The binder covers a patch of a bacterial DUF1330 domain-containing protein where a helical stretch lies beside β-strands. The helical side mixes charged and hydrophobic side chains, while the strands offer nonpolar surface and backbone groups for hydrogen bonding.

Target sequence: MTAYMITYLDVTDQEAFDAYRKAAIPSLEPYRVSSLVVDGRFEVLEGMVRPKSIVILEFESMEHAKQWYESSEYAPAIPMRQQAAESSVILVEGVSDTA

The binder is a nanobody, numbered sequentially along its chain, and starts as: EVQLVESGGGLVQPGGSLRLSCAASGRTDSRYSTAWFRQAPGQEREFVAGITPGGDKTLYADSVRGRFTNSRDNSKNTLYLQMNSLRAEDTAVYYCAADLLLFEGGMPESDLWHYWGQGTLVTVSS

The two are predicted to dock like this:
Amino acid sequence: MTAYMITYLDVTDQEAFDAYRKAAIPSLEPYRVSSLVVDGRFEVLEGMVRPKSIVILEFESMEHAKQWYESSEYAPAIPMRQQAAESSVILVEGVSDTA
Amino acid sequence: EVQLVESGGGLVQPGGSLRLSCAASGRTDSRYSTAWFRQAPGQEREFVAGITPGGDKTLYADSVRGRFTNSRDNSKNTLYLQMNSLRAEDTAVYYCAADLLLFEGGMPESDLWHYWGQGTLVTVSS
Repeated sequence: MTAYMITYLDVTDQEAFDAYRKAAIPSLEPYRVSSLVVDGRFEVLEGMVRPKSIVILEFESMEHAKQWYESSEYAPAIPMRQQAAESSVILVEGVSDTA
Repeated sequence: EVQLVESGGGLVQPGGSLRLSCAASGRTDSRYSTAWFRQAPGQEREFVAGITPGGDKTLYADSVRGRFTNSRDNSKNTLYLQMNSLRAEDTAVYYCAADLLLFEGGMPESDLWHYWGQGTLVTVSS
């Protein structure tokens, strides 16, 4: 089952966020990650959620996404992201499997 | 890992036009932020133009705005730079860059880009 990691971001320190990104990007290479949305234009049509930026990554599975998130390559970057941005990170499993 | 190969460089007269191409291979199923940078001898690498992964935001350096057009063909995983009204100061090695998670605000910073091509030389001279 394909999995999607949806991140709502409000970058509060751009230099710190740039440092986070430099650490995080190489950690994704062993995983089959596709970017679906990276700071794309969006409109809030209703509701209370007002993110500044949205990132959506596609992983091969929930398990692969968790392996990356917990990996020795990425895990040290998590506190860097949290220091640089207010963020919510949500991992969700897709429902369709096109064979 | 993405491999980037630039092409289309050459010698052109002032006022002329040239189109650069950047072909991406390897992980072609991902969408990347892409950009062109250039470096003249003895100078720092300079941002030229960038495109977000969806193509919805395009950024240009002031020195090229109105003369250069950055575009991307996602079906071919190819980035293009159409350069018109070329000037002697446009002489440089032009590099293609790509990055998976780079936000628009970071595009001008060359040290934020993860993947780079080898460059293609553009010489503008009479």

All structures and outcomes here are computed predictions, not laboratory measurements. Each variant is made from and compared with the parent, the best design so far.

The first variant is D29E/D99P/F103Y. In the binder, Asp29 of CDR1 grazes target Arg32 and Ser34, Asp99 of CDR3 forms a salt bridge with target Arg21, and Phe103 nestles among target Leu9, Phe17, Val38, Asp39, Ser53 and Val55. The variant ranks far lower and cannot be placed reliably on the target. Losing the charge pair or adding a hydroxyl to a mostly nonpolar pocket could each be responsible.

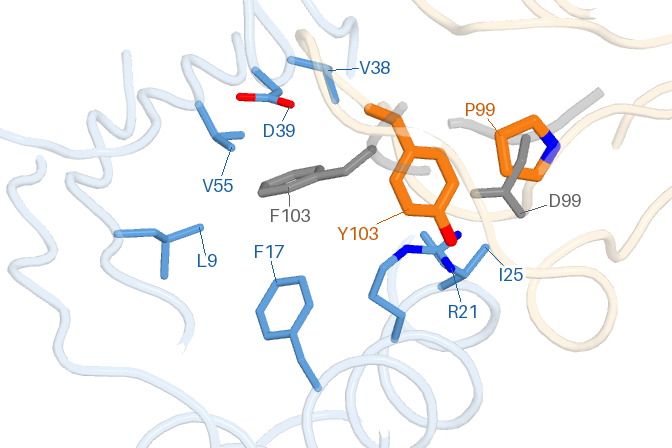
F103Y and D99P are laid onto the parent's pose, with old side chains gray, new ones orange and target residues, including Phe17, Arg21 and Val38, blue. The close-ups each come from a single predicted structure, whose polar contacts are dashed; the text follows the consensus of the predictions, so the two can differ.

D111W/H114N replaces an aspartate salt-bridged to target Lys22 and a histidine that touches target Ile25 and hydrogen-bonds to Glu29. Predicted binding is worse. The pose becomes uncertain, perhaps because both polar links to the helix are disturbed.

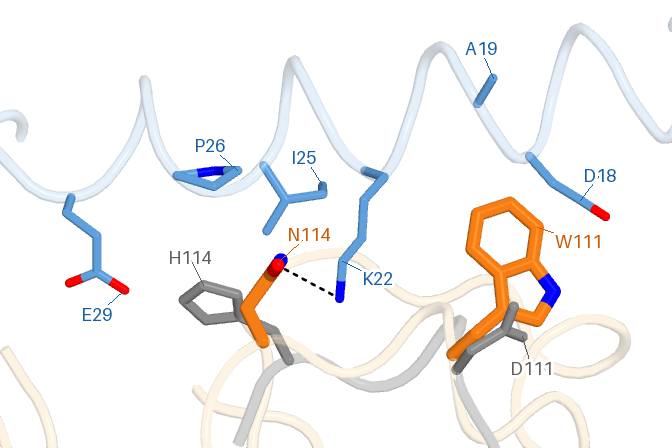
H114N and D111W are shown near target Lys22, Ile25 and Glu29.

F103I changes only the binder's ring in the pocket around target Phe17 and Val38. It ranks lower, with no dependable pose. Isoleucine is also hydrophobic, so the pocket probably favors phenylalanine's reach and flat shape as well as its oiliness.

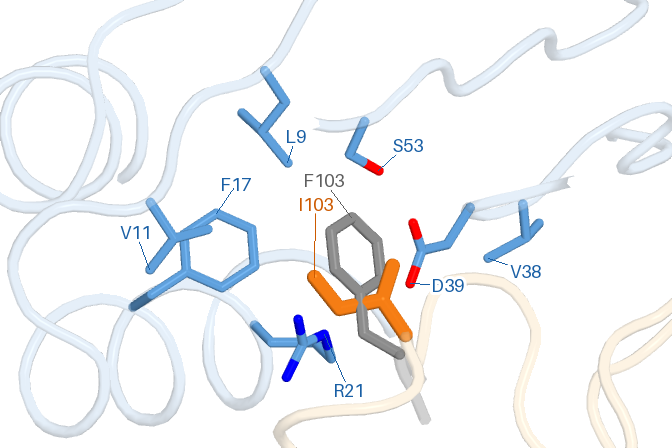
F103I is shown among target Leu9, Phe17 and Val38.

L100D/L102Y alters two CDR3 leucines: Leu100 rests on target Ser35 and makes a backbone hydrogen bond to it, while Leu102 lies against target Arg21. This is expected to be a weaker binder. Its placement is unresolved, though a carboxylate near target Ile25 and Leu28 may be costly to bury.

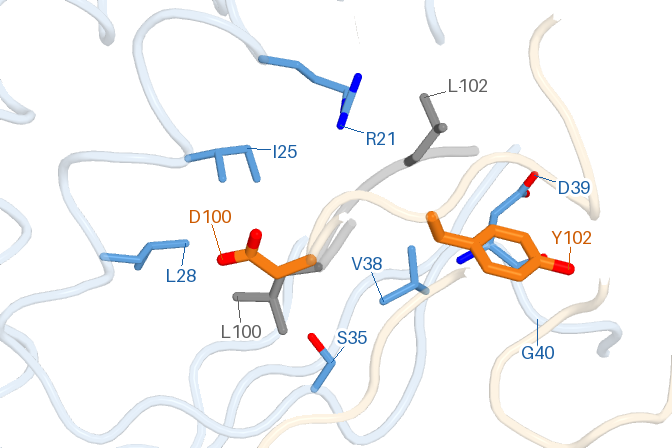
L100D and L102Y are laid onto the parent's pose near target Arg21, Ile25 and Ser35.

L100P puts proline in place of that same leucine on target Ser35. It ranks far higher and becomes the parent. Binder Pro100 keeps the backbone hydrogen bond and now meets target Ile25 and Leu28. Its ring probably fits this hydrophobic spot while stiffening the loop. Other contacts shift too: binder Arg27 gains a hydrogen bond to target Ser34, and binder Asp111 loses its salt bridge.

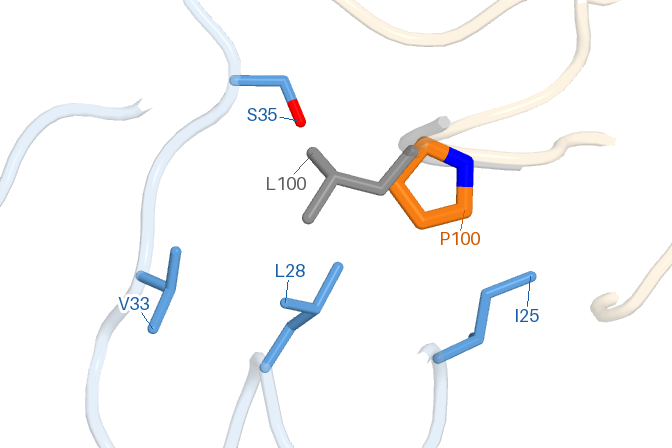
L100P is shown with target Ile25, Leu28, Val33 and Ser35.

R31H swaps a CDR1 arginine that lies along target Ser35 and Leu36 and hydrogen-bonds to the Ser35 backbone. The ranking is about the same, and the parent stays. Histidine keeps both interactions with Ser35, suggesting that the lost Leu36 contact matters little.

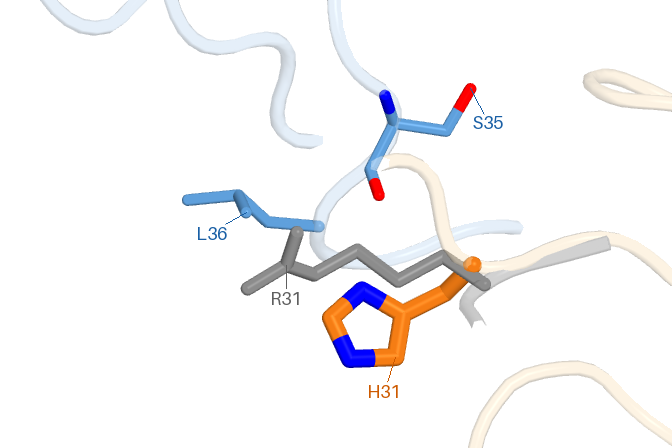
R31H is shown beside target Ser35 and Leu36.

R27N/R31M/F103N changes that arginine, the pocket phenylalanine and binder Arg27, which touches target Glu29 and Arg32 and hydrogen-bonds to Val33 and Ser34. The variant is predicted to bind far worse. Binder Asn27 only brushes Arg32, Met31 finds no lasting contact, and Asn103 retains just Val38 of the target's pocket. Lost strand hydrogen bonds and an underfilled pocket may both contribute.

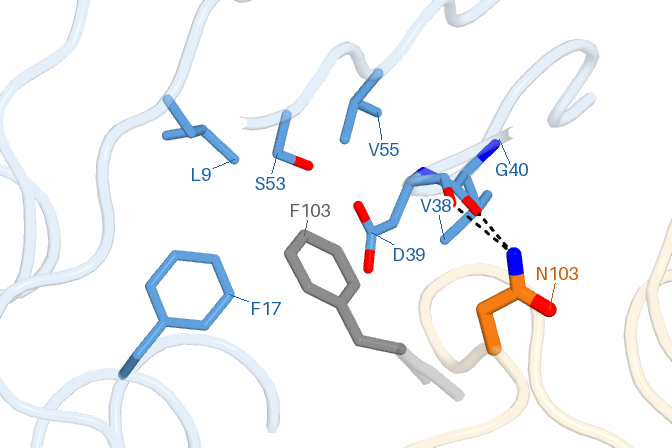
F103N is shown with target Phe17, Val38 and Val55.

L112Y replaces a CDR3 leucine that touches target Asp18 and bonds through its backbone to Arg21. The swap is expected to hurt. Tyrosine keeps both interactions and also reaches target Gln14, so the contacts do not explain the decline.

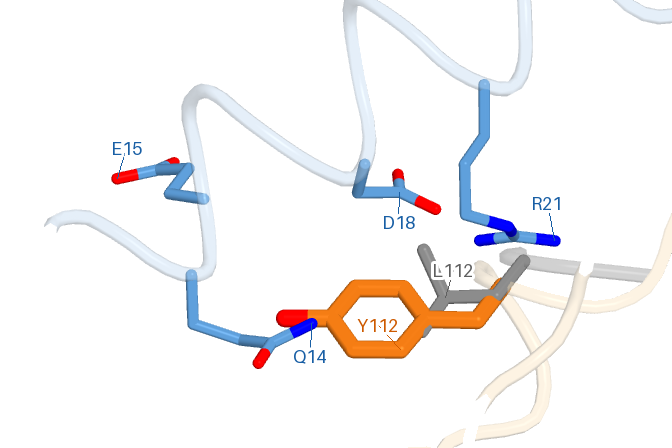
L112Y is shown near target Gln14, Asp18 and Arg21.

R31H/H114Y repeats the histidine swap beside target Ser35 and changes binder His114, which now rests on target Ile25 and Pro26. The pair ranks higher and is carried forward. Binder His31 keeps the bond to the Ser35 backbone, while Tyr114 spans target Lys22, Ile25 and Pro26. Since R31H alone is neutral, the gain probably depends on the larger ring covering more of the helix.

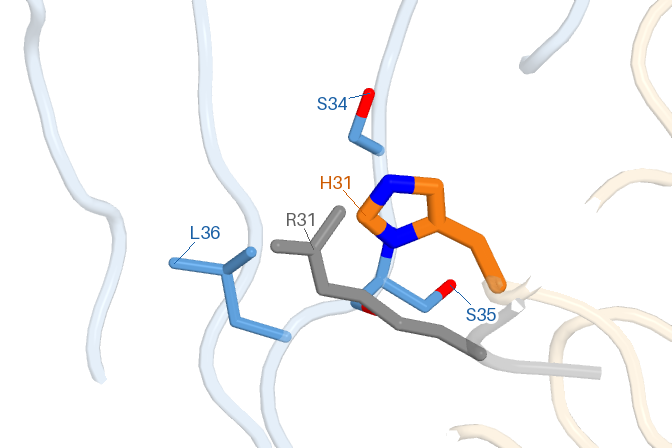
R31H is shown with target Ser34, Ser35 and Leu36.

S33A alters a CDR1 serine with no regular partner on the target. Predicted binding is essentially unchanged, and the swap is not kept. Alanine makes no steady contact either.

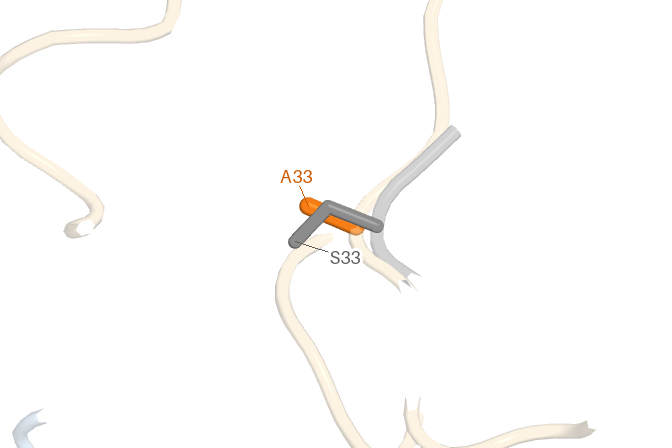
S33A is shown with no target residue near enough to draw.

T28V/M107I/L112Q changes two binder residues without stable target contacts, plus the leucine against target Asp18. It ranks about level with the parent, which stays. Binder Gln112 keeps the backbone bond and adds hydrogen bonds to target Asp18 and Arg21. These may simply replace bonds to water, for little net gain.

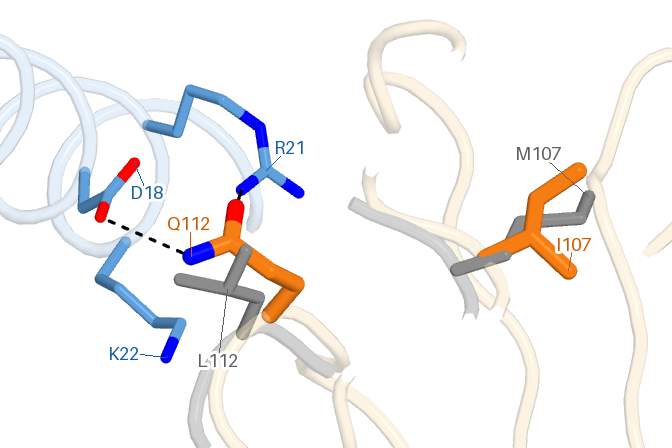
L112Q and M107I are shown with target Asp18, Arg21 and Lys22.

D99N/F103L/Y115W alters the binder's salt bridge to target Arg21, its pocket ring and a tyrosine touching target Ile25. A much weaker binder is expected, and no reliable pose emerges. Charge loss and poorer pocket filling are plausible causes, but neither can be separated from the added bulk of tryptophan.

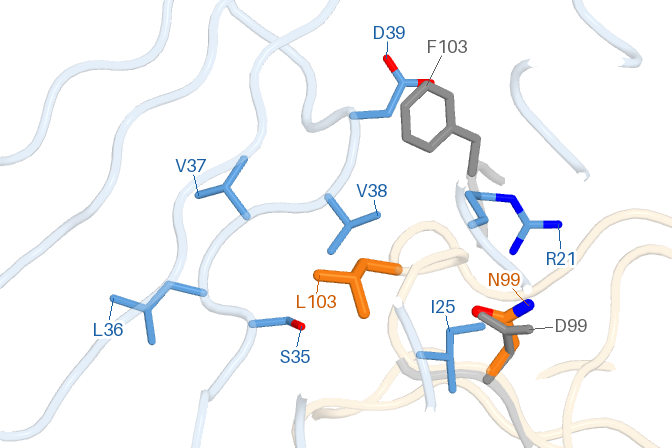
F103L and D99N are laid onto the parent's pose near target Arg21, Val38 and Asp39.

L112P/Y115F swaps the leucine on target Asp18 and the tyrosine on target Ile25. It is predicted to bind about as well and is not adopted. Both new residues keep those contacts, and the backbone bond to target Arg21 survives. The hydroxyl of binder Tyr115 appears dispensable here.

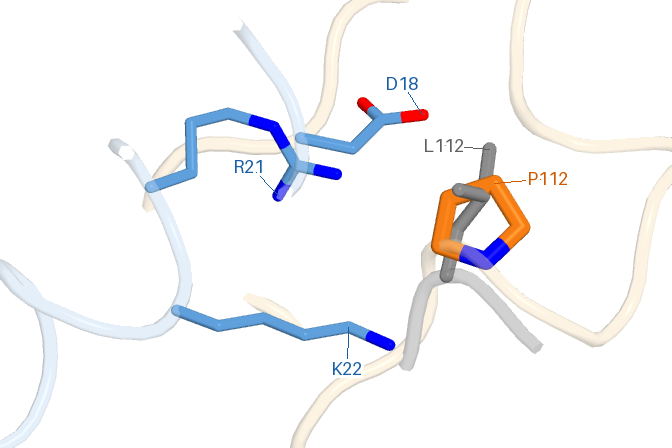
L112P is shown beside target Asp18, Arg21 and Lys22.

T28P/P53V/T58I changes one CDR1 and two CDR2 residues, none in steady contact with the target in this parent. It ranks higher and becomes the new parent. Only Val53 of the three engages, settling against target Ser35 and Val38. That added packing may explain the gain, although binder Pro28 and Ile58 could act through loop shape.

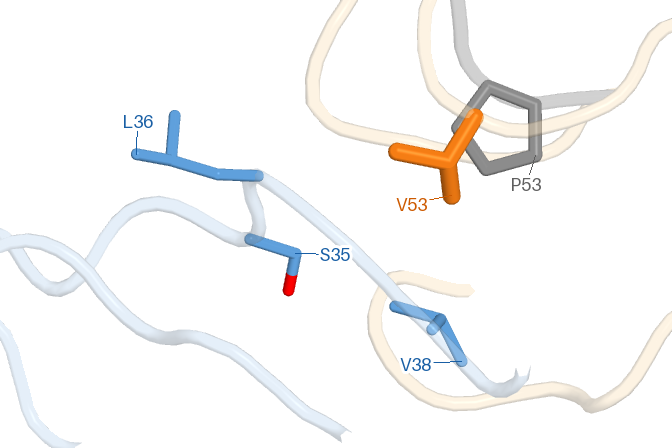
P53V is shown with target Ser35, Leu36 and Val38.

In R27L/D111G/Y114Q, the outgoing arginine hydrogen-bonds to target Ser34, the aspartate's backbone bonds to target Lys22, and the tyrosine covers target Lys22, Ile25 and Pro26. Together the swaps are expected to hurt greatly. With no trustworthy pose, the cause could be the lost strand bond, a floppier loop or the missing ring.

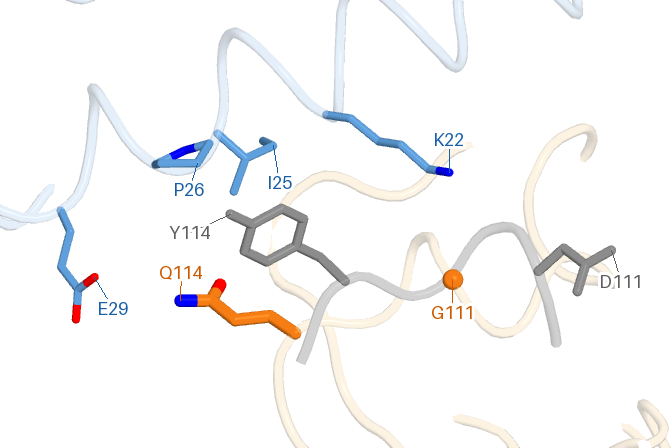
Y114Q and D111G are shown near target Lys22, Ile25 and Pro26.

K57S shortens a CDR2 lysine that has no consistent contact with the target. The ranking hardly moves, so the parent stands. Serine also stays unengaged, which likely explains the indifference.

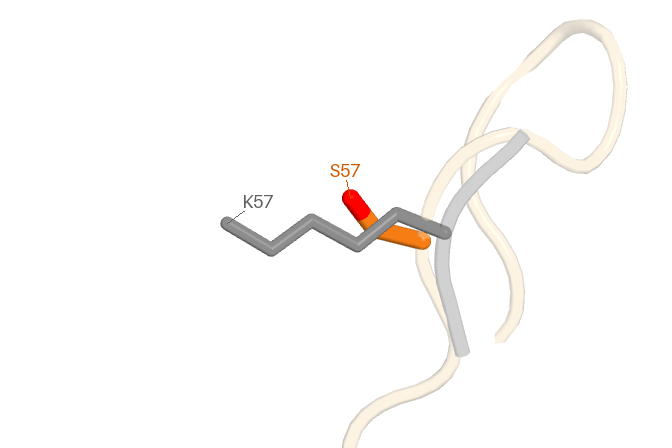
K57S is shown without target residues, as none is close enough.

L101F/F103E/Y114F changes binder Leu101, which touches target Arg21, Ile25 and Leu28, along with the pocket phenylalanine and the tyrosine on the helix. It ranks far lower. Binder Phe101 meets target Ile25, Leu28, Val38 and Leu57, and binder Phe114 keeps the tyrosine's contacts, but Glu103 touches only target Val38. A charge at the hydrophobic pocket is the likeliest cause, though the swap is not tested alone.

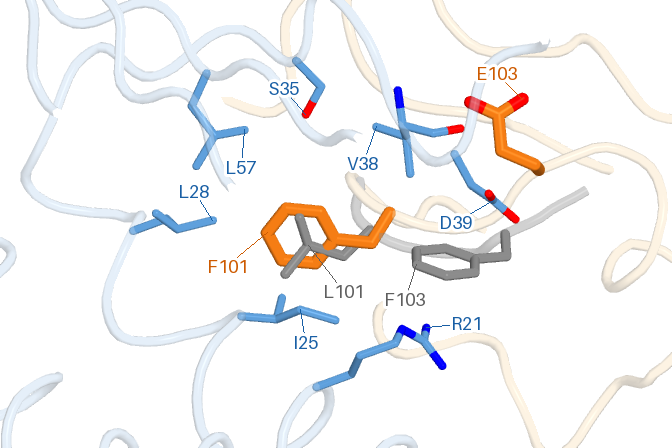
L101F and F103E are shown with target Ile25, Leu28, Val38 and Leu57.

The best design carries T28P/R31H/P53V/T58I/L100P/H114Y. It ranks far higher than the start, and its interface is predicted with confidence.

Final sequence: EVQLVESGGGLVQPGGSLRLSCAASGRPDSHYSTAWFRQAPGQEREFVAGITVGGDKILYADSVRGRFTNSRDNSKNTLYLQMNSLRAEDTAVYYCAADPLLFEGGMPESDLWYYWGQGTLVTVSS

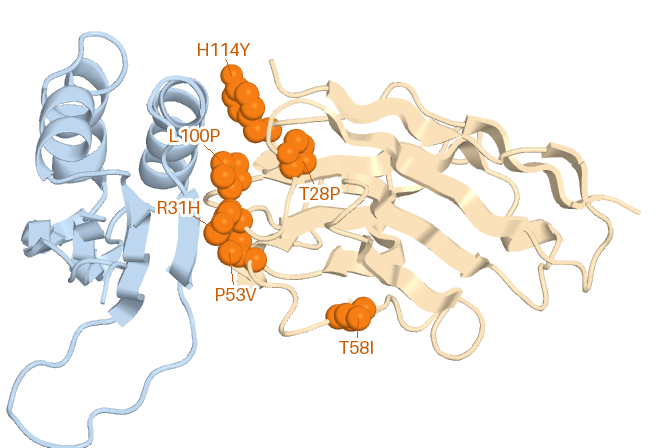
The final complex is shown with the target pale blue, the binder pale orange and side chains that differ from the start as orange spheres.

The predictions favor a binder that grips this target mainly through CDR3. Position 103 wants phenylalanine in the pocket around target Phe17, Val38 and Val55: isoleucine alone ranks lower, as does every combination that replaces the ring. Proline at 100, against target Ile25 and Leu28 and bonded to Ser35, gives the clearest single gain. Along the target's helix, the favored arrangement has binder Tyr114 across Lys22, Ile25 and Pro26, binder Leu101 and an aromatic residue at 115 on Ile25, and binder Asp99 paired with Arg21.

On the strand side, binder Arg27 and His31 supply hydrogen bonds to target Ser34 and Ser35, and binder Val53 adds a small hydrophobic contact. Apart from positions 100 and 103, support for these choices comes mostly from combined swaps. Binder positions 33 and 57 tolerate the small residues tried, and 112 accepts glutamine or proline in combination but fares worse with tyrosine. Above all, the predictions argue against shrinking Phe103 or making it polar, and against stripping several helix and strand contacts at once.